A minibinder against a Y-family DNA polymerase little finger domain protein

A phenylalanine stands out from a helix near the N-terminus of the target, a DNA polymerase Y-family little finger domain-containing protein from Gammaproteobacteria. Valines and a leucine surround it, with acidic residues at the edges. The starting design, an 85-residue minibinder, lay across this patch. All structures and binding outcomes here were predicted computationally, and none was measured.

Target sequence: MPDIVNEVKEQFARVLKSDDWEHLLDVAEYHFEVAAKLRRKNIRYGNKKLLLRNSMKRLHLGIGVELALKSAYLKKGICINKLNDKAGELEKSPVHLLSDLDENHINSKDTYTLSSLIDKYAQVFKTEANLPFIRGLKIAMTFRNKEGHTSFPNHEFNESNYDAICAAVSHLYQEAFGQKVKFKISMKARDKGVFKKI

Starting binder: MLEQIDRFFDWVERRGEQYIREKHEATGDMKKMRRTLKRLRRELKRFRKLFKREYRKGKKRGNSREVLIELFDKLMAKLKEILSL

Computed backbone of the complex, before any changes:
């Protein structure tokens, strides 16, 4: 029977997927570093450069959170690709161990949305829902989803929202990766933010 | 990753030993079973060290995934030989 051969192949695929989470996290960290280091030079009231730079900060924060969250799920061994119609009655959300799934039921070209990853986080990581953490992730999702489609008033992206995202990222790093980070975004023209692993 | 490599080899060892013991039940050859188990354990110990060493080298070079895939092909060939597959 070739069952043991296929079983060994499936176990090894899980090892390779673990390495994928490190890559995703590295890319996420690039985005967080860029967001922290983007500075306003010669910022003036009403300056379009200020609006563009803040838009870029928000985009990088949103992309970074999405990649870090996907990395966390992959590290846990969870399939982050959507299930196709052949999966039948299986719940179509990021809650299944990759090792438990038939490869033919996985859509290799499409991953779950950031909204789905946020919604299932408490269940997958067996942690209590933390409203400030979840709210910070949802703010990052808004940044990711709205940048590139519409321009909206800058007052919705206040310092409190940036602090919430930074706190959520710090919490995610500690909980999913066992890593402390110092993360601060400054909206002030002369202040430089920081993203640093401690 | 090194932890995942250890878990992989722990799993392969348990599953391979189970397979060998089940085949012994069919044939009754205790001497061959014992010899095959010893060979499996020896080879898995060798490959576990090789996987970890070459992964570390590949990480520095940026090709660790390719290194593991090549080593896995060699491991699979050896497993098929040991298990008579």
């Amino acid at each position: 029977m070739p069952d043991i051969v296929n079983e060994v192949k499936e176990q090894f695929a899980r090892v390779l997927k673990s390495d994928d989470w490190e890559h995703l996290l590295d890319v996420a960290e690039y985005h967080f570093e860029v967001a922290a280091k983007l500075r306003r030079k010669n910022i003036r009231y009403g300056n379009k450069k200020l609006l563009l730079r803040n838009s870029m900060k928000r985009l990088h924060l949103g992309i970074g959170v999405e990649l870090a969250l996907k990395s966390a799920y992959l590290k846990k061994g969870i399939c982050i690709n959507k299930l196709n119609d052949k999966a039948g009655e299986l719940e179509k959300s990021p809650v299944h161990l990759l090792s438990d799934l038939d490869e033919n039921h996985i859509n290799s070209k499409d991953t779950y949305t950031l909204s789905s990853l946020i919604d299932k986080y408490a269940q997958v990581f067996k942690t209590e829902a933390n409203l400030p953490f979840i709210r910070g992730l949802k703010i990052a999702m808004t940044f990711r989803n709205k940048e590139g489609h519409t321009s909206f008033p800058n007052h919705e992206f206040n310092e409190s929202n940036y602090d919430a995202i930074c706190a959520a990222v710090s919490h995610l790093y500690q909980e999913a990766f066992g890593q402390k980070v110092k993360f601060k975004i400054s909206m002030k023209a002369r202040d430089k933010g920081v993203f640093k692993k401690i | 990753m090194l932890e995942q490599i250890d878990r992989f080899f722990d799993w392969v060892e348990r599953r391979g030993e189970q397979y060998i013991r089940e085949k012994h039940e069919a044939t009754g050859d205790m001497k061959k079973m014992r010899r095959t188990l010893k060979r499996l354990r020896r080879e898995l110990k060798r490959f576990r060290k090789l996987f970890k060493r070459e992964y570390r080298k590949g990480k520095k070079r940026g090709n660790s995934r390719e290194v593991l895939i090549e080593l896995f092909d060699k491991l699979m060939a050896k497993l098929k030989e040991i298990l008579s597959l």

Each mutant was compared with the template, the best design up to that point. Swapped residues always belong to the binder, and the residues they touch belong to the target.

The first mutant was Phe8→Leu + Ile69→Lys + Phe72→Asn. Phe8 had rested on target Val8, Gln11, Phe12 and Val15, Ile69 on Leu16, and Phe72 on Val8, Lys9 and Phe12. It scored below the template. Both smaller replacements lost target Val8, and although Lys69 reached Phe12, the hydrophobic patch was probably less well covered.

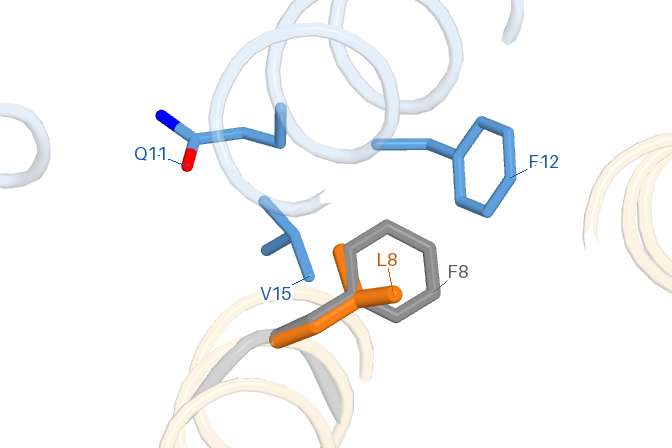
Phe8→Leu beside target Gln11, Phe12 and Val15, with the old side chain gray, the new one orange and target residues blue. Throughout, dashed lines are the polar contacts of just the one model drawn; the text goes by what most predictions agree on, which may be fewer bonds.

Lys59→Val + Leu68→Phe replaced a lysine salt-bridged to target Asp19 and Glu22, and a leucine lying against Phe12 and Leu16. The pair was predicted to weaken binding. No reliable pose emerged, but valine cannot pair with those acids, which may have mattered.

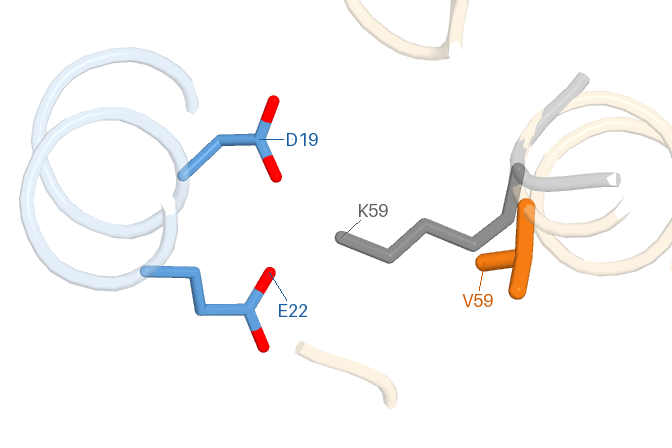
Lys59→Val, overlaid on the template pose, with target Asp19 and Glu22.

In Met1→Phe + Tyr19→Lys + Phe51→Tyr, the old residues touched target Val15 and Asp19, Ile4 and, faintly, Phe12, respectively. This mutant scored far below the template. Its placement was too uncertain to show which swap hurt.

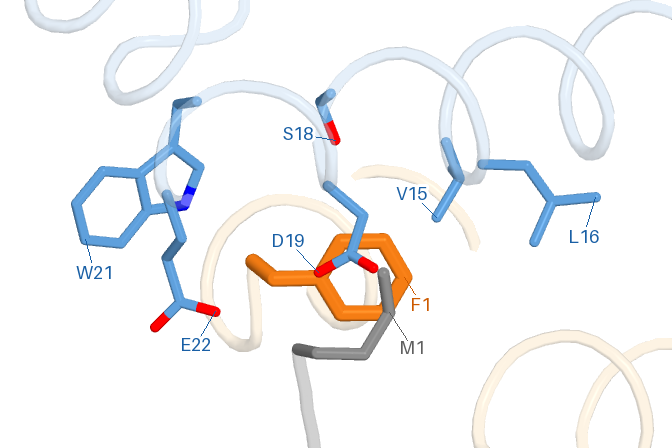
Met1→Phe near target Val15, Leu16, Ser18 and Asp19.

Ile5→Met + Phe8→Asn changed a residue grazing target Val15 and the ring lying between Val8, Gln11, Phe12 and Val15. Predicted binding weakened sharply. The complex had no dependable pose, plausibly because a small polar amide is a poor cover for that greasy surface.

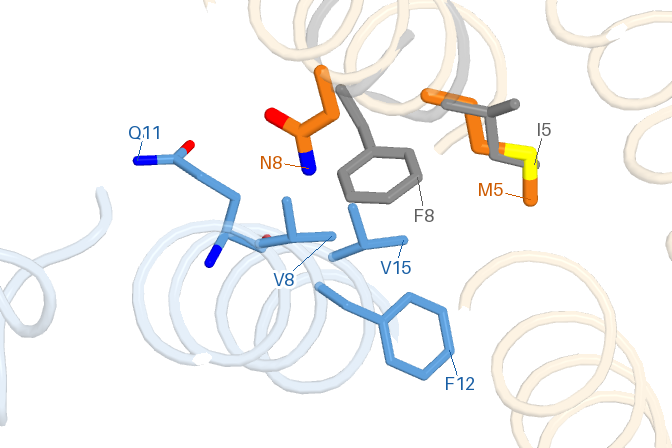
Phe8→Asn and Ile5→Met, overlaid on the template pose, with target Val8, Gln11, Phe12 and Val15.

Trp11→Phe + Phe72→Asn altered two aromatics, the first against target Glu7, Val8 and Gln11, the second against Val8, Lys9 and Phe12. The mutant scored level with the template and was not kept. Phe11 held the same partners, while Asn72 retained only Phe12 and binder Val12 moved onto target Val8. The ring at 72 thus seemed dispensable, pointing to the other swaps in the first mutant.

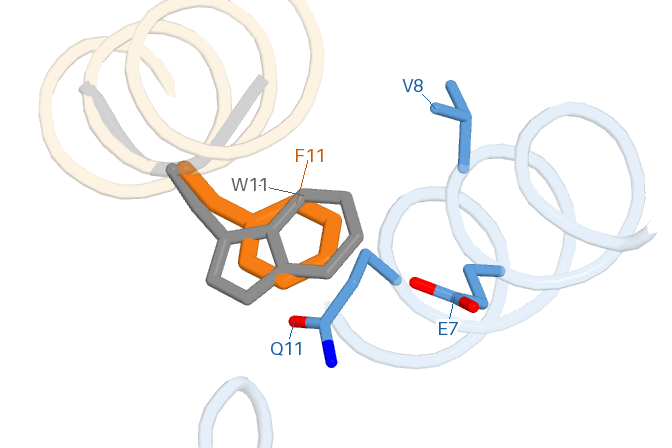
Trp11→Phe with target Glu7, Val8 and Gln11.

Next came Gln4→Trp + Met76→Ser. Gln4 had touched only target Ser18, and Met76 had lain on Val5 and Val8. The result scored above the template and took its place. Trp4 spread over target Val15, Leu16, Ser18 and Asp19, and binder Arg65 formed a salt bridge with Asp19, whereas Ser76 hardly reached Val5. The broad indole is the likelier source of the gain, though it was not tested alone.

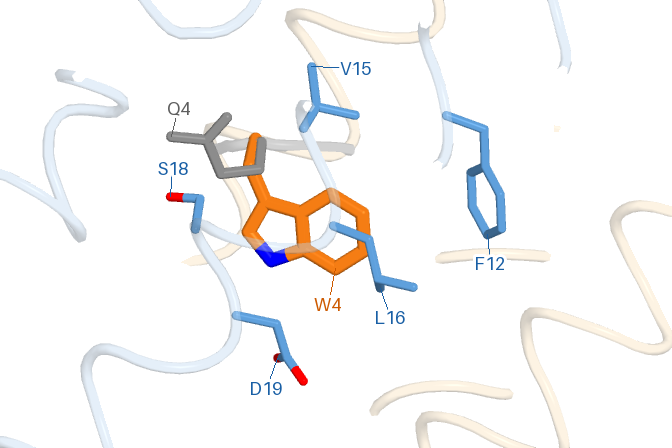
Gln4→Trp with target Phe12, Val15, Leu16, Ser18 and Asp19.

Glu3→Asp + Tyr55→His + Leu68→Asp followed. Glu3 had brushed target Lys75 and Lys76, Tyr55 had hydrogen-bonded to Asp19, and Leu68 by now only skimmed Phe12 and Leu16. The swaps were predicted to strengthen binding, and all were carried forward. His55 kept the hydrogen bond, and binder Trp4 added contact with target Phe12 and a hydrogen bond to Asp19. Better seating of Trp4 may explain this, since Asp3 made no lasting contact and Asp68 sat near a like charge, target Asp19.

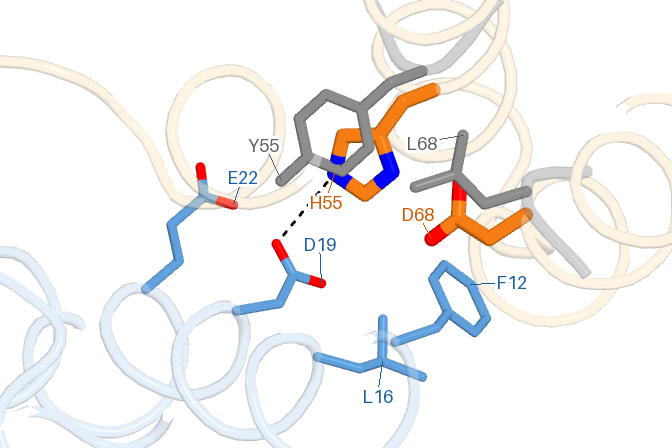
Tyr55→His and Leu68→Asp with target Phe12, Leu16, Asp19 and Glu22.

Tyr19→His + Lys59→Arg exchanged the ring on target Ile4 and the lysine bridging Asp19 and Glu22. It scored below the template. Both new residues kept those partners, so their contacts do not explain the drop, although binder Phe51 slipped off target Phe12.

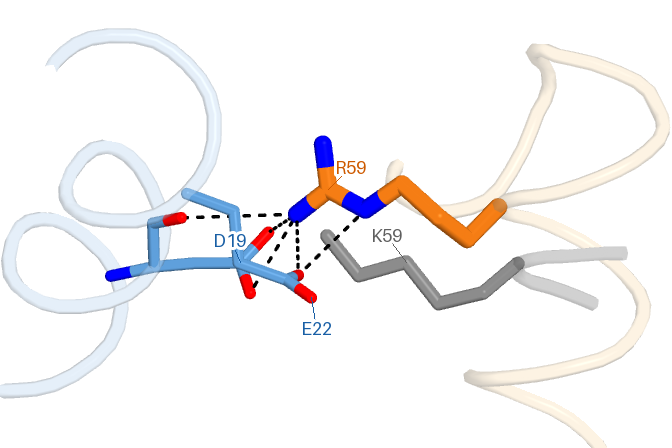
Lys59→Arg with target Asp19 and Glu22.

Trp4→Met + Asp68→Ala + Leu83→Gln removed the indole spanning target Phe12 to Asp19, the acid near Asp19, and a leucine on Ile4. A large weakening of binding was predicted. With no trustworthy pose, the reason is conjecture, but nonpolar cover was probably lost at both ends of the patch.

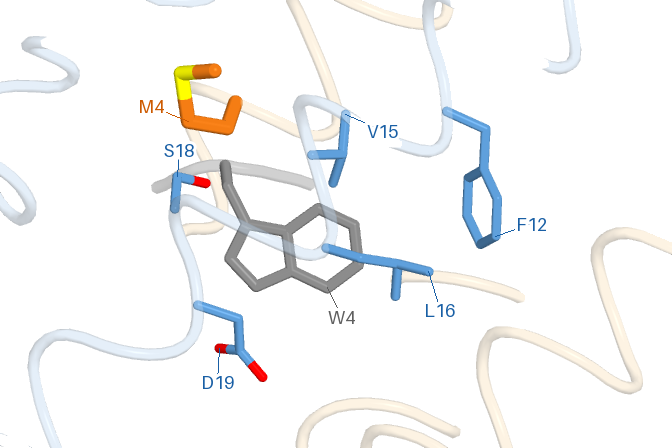
Trp4→Met with target Phe12, Val15, Leu16, Ser18 and Asp19.

In Tyr19→Asn + His55→Arg + Phe72→Met, the outgoing residues had touched target Ile4, hydrogen-bonded to Asp19, and covered Val8, Lys9 and Phe12, respectively. This mutant scored above the template and became the new one. Asn19 stayed on Ile4, Arg55 made a salt bridge with Asp19, and Met72 kept only Phe12. Binder Trp4 traded its hydrogen bond to Asp19 for one between its backbone and that of target Lys75. The added charge pair and a more flexible neighbor for Phe12 could both have helped.

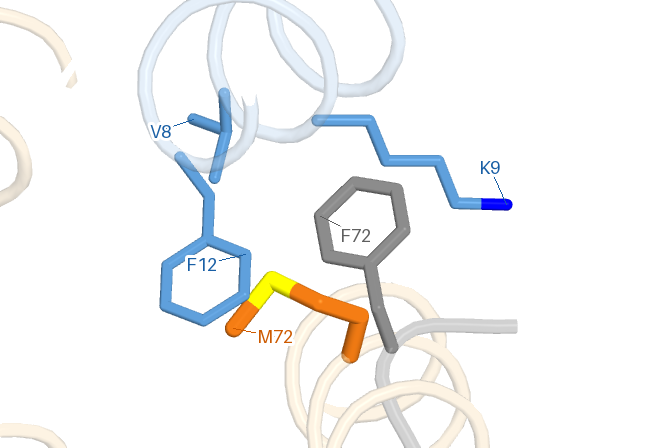
Phe72→Met with target Val8, Lys9 and Phe12.

Asp3→Glu + Glu13→Gln + Met72→Phe involved an acid resting on target Lys75, another with no stable partner, and the methionine on Phe12. It scored well below the template. Phe72 regained target Val8 and Lys9, but Glu3 only grazed Lys75 and Lys76, and binder Trp4 lost its backbone bond to Lys75. Wider contact at 72 apparently did not offset a looser hold on that lysine.

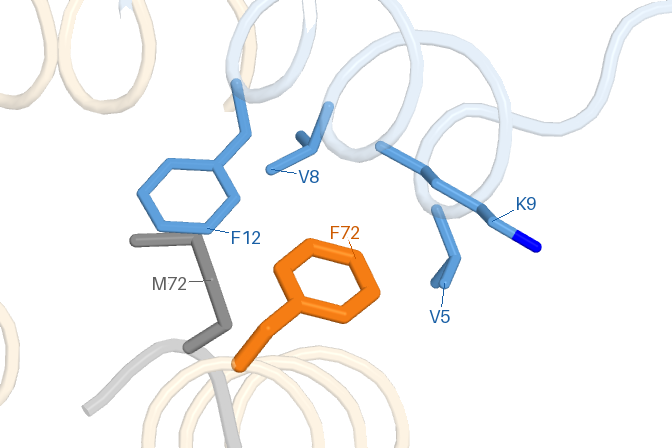
Met72→Phe with target Val5, Val8, Lys9 and Phe12.

Phe8→His + Phe51→Thr + Arg55→Leu took two rings that touched target Phe12 and the arginine paired with Asp19. Predicted binding fell steeply. No pose could be trusted, perhaps because the hydrophobic center became more polar just as the acidic edge lost a partner.

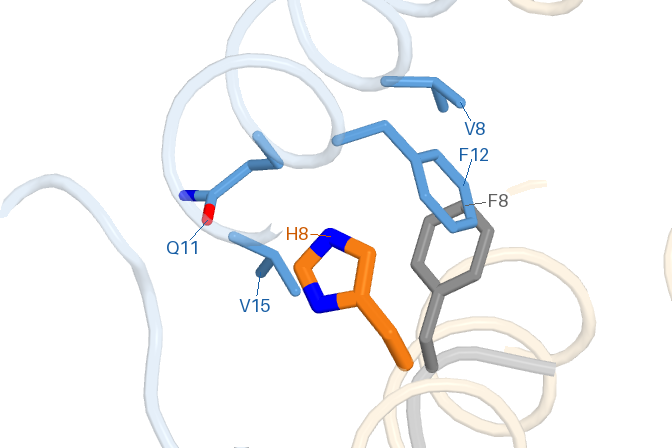
Phe8→His with target Val8, Gln11, Phe12 and Val15.

Before Arg7→Ile + Lys59→Ile + Asp73→Glu, Arg7 lay on target Leu97 near Lys76, Lys59 bridged Asp19 and Glu22, and Asp73 paired with Lys9. The mutant scored far below the template. The binder shifted, bringing Ile7 onto target Ile63, Glu66 and Leu67, while Ile59 had no lasting contact and Glu73 scarcely met Lys9. The lost salt bridges may have helped hold the original orientation.

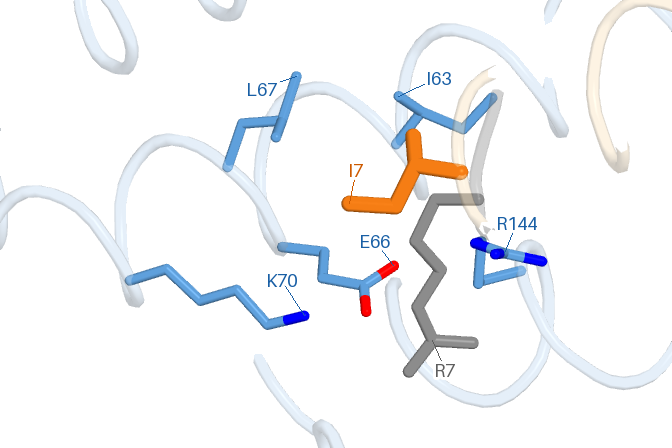
Arg7→Ile in the shifted pose, with target Ile63, Glu66 and Leu67.

Arg15→Gln + Leu75→Ser + Leu79→Ala changed an arginine that lay on target Ile4 and paired with Glu7, plus two leucines at Val8, the first only just touching. The swaps were predicted to weaken binding greatly. The pose was unresolved, and losing the charge pair or the leucines' packing could each be responsible.

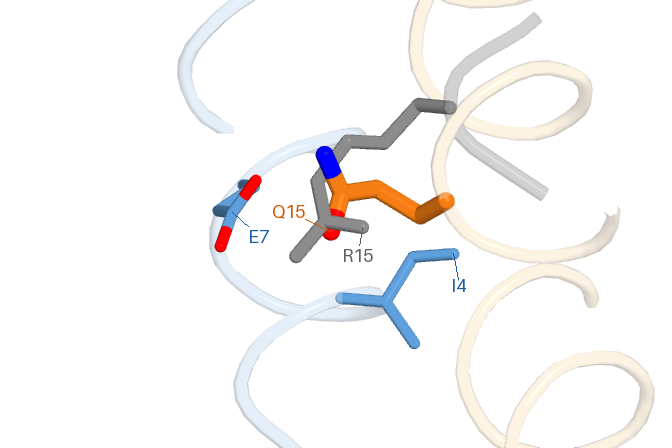
Arg15→Gln, overlaid on the template pose, with target Ile4 and Glu7.

Gly16→Trp + Leu85→Asp concerned two marginal residues, both grazing target Ile4 and the leucine also Val5. The mutant came in below the template. Trp16 reached Ile4 and Val8, but binder Val12 lost Val8, binder Arg15 and Leu83 lost Ile4, and Asp85 found no partner. The indole seems to have displaced existing packing.

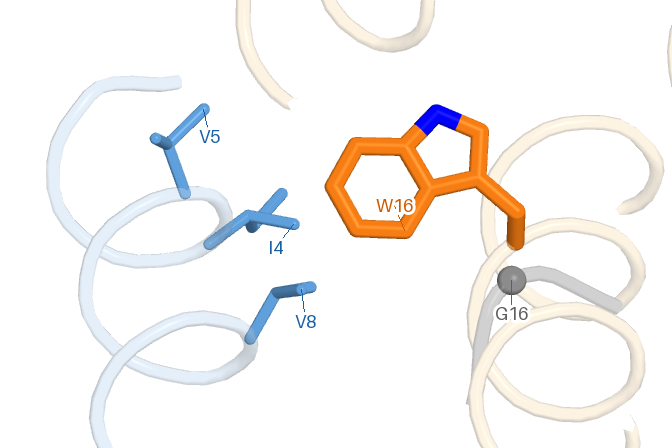
Gly16→Trp with target Ile4, Val5 and Val8.

Asp3→Glu + Trp4→Glu + Asp68→Leu replaced the acid on target Lys75, the indole over Phe12 to Asp19, and the acid that now rested on Phe12. It scored far below the template. Glu3 lost steady contact, Glu4 only skimmed target Val15, Ser18 and Gly77, and Leu68 moved to Leu16. A carboxylate likely suits this partly nonpolar, partly acidic spot much less than an indole.

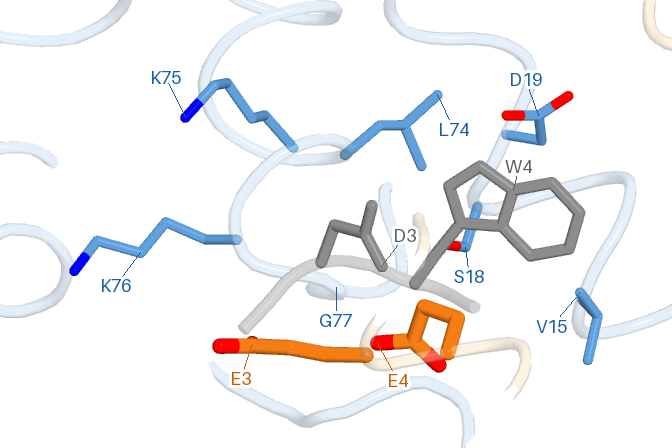
Trp4→Glu and Asp3→Glu with target Val15, Ser18, Asp19, Lys75 and Gly77.

Leu2→Gly + Met72→Pro swapped a residue brushing target Lys76 and the methionine on Phe12. Binding was predicted to be much weaker. No credible pose was found, possibly because proline, lacking a backbone NH, disrupted the binder's third helix.

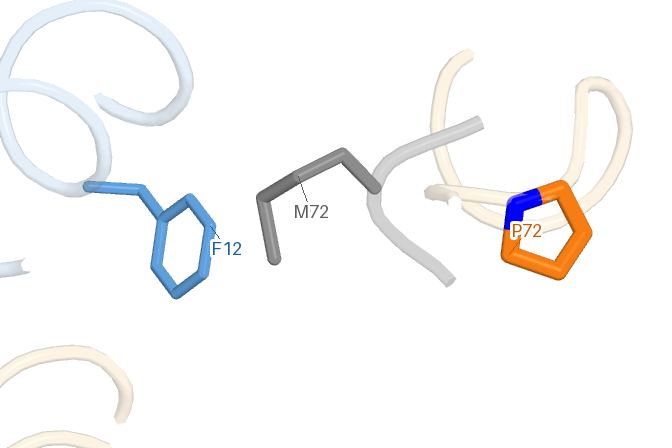
Met72→Pro, overlaid on the template pose, with target Phe12.

Arg15→Gln + Leu85→Met changed the arginine on target Ile4 and Glu7, along with the terminal leucine grazing Ile4 and Val5. This scored far below the template. The pose was again uncertain. Since the leucine swap was mild and peripheral, the lost salt bridge to Glu7 is the likelier cause.

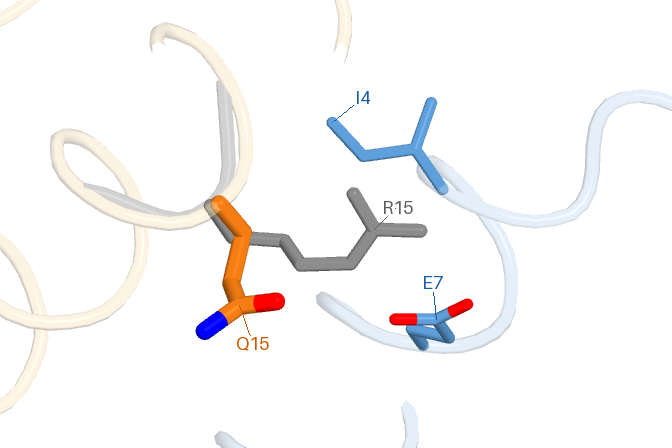
Arg15→Gln, from the mutant with Leu85→Met, overlaid on the template pose with target Ile4 and Glu7.

The best design overall carried Glu3→Asp + Gln4→Trp + Tyr19→Asn + Tyr55→Arg + Leu68→Asp + Phe72→Met + Met76→Ser. It scored far above the starting binder, with a confidently predicted interface.

Final binder: MLDWIDRFFDWVERRGEQNIREKHEATGDMKKMRRTLKRLRRELKRFRKLFKRERRKGKKRGNSREVDIELMDKLSAKLKEILSL

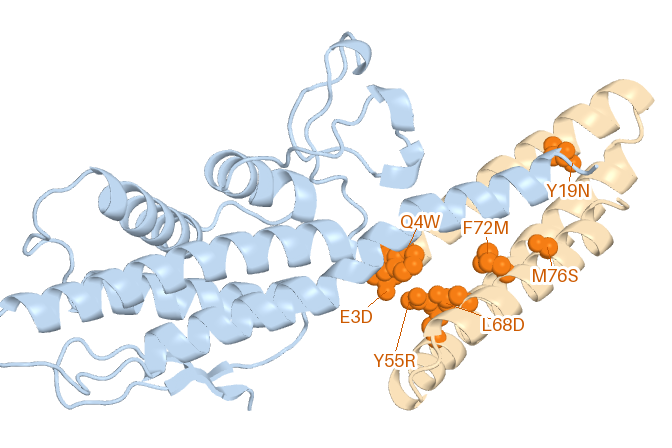
The final complex, with the target pale blue, the binder pale orange and side chains that differ from the start as orange spheres.

The predictions favor a covered hydrophobic center with charge pairs around it, though every swap was tested in combination. Binder Trp4 and Phe8 supplied large rings over target Phe12 and Val15, with Phe51 and a flexible Met72 alongside Phe12. An aromatic at binder position 11, together with Val12, Leu79 and Leu83, covered the end holding target Ile4 and Val8.

At the rim, the predictions favor binder Arg15 against target Glu7, Arg55 and Lys59 against Asp19 and Glu22, and short acids at 3 and 73 against Lys75 and Lys9. Binder Arg14 also paired with target Asp100, and Asp68 was present in the best design for reasons the contacts leave unclear. They disfavor smaller or polar residues at binder positions 4 and 8, neutralizing the rim's basic residues, crowding position 16, and proline in the third helix.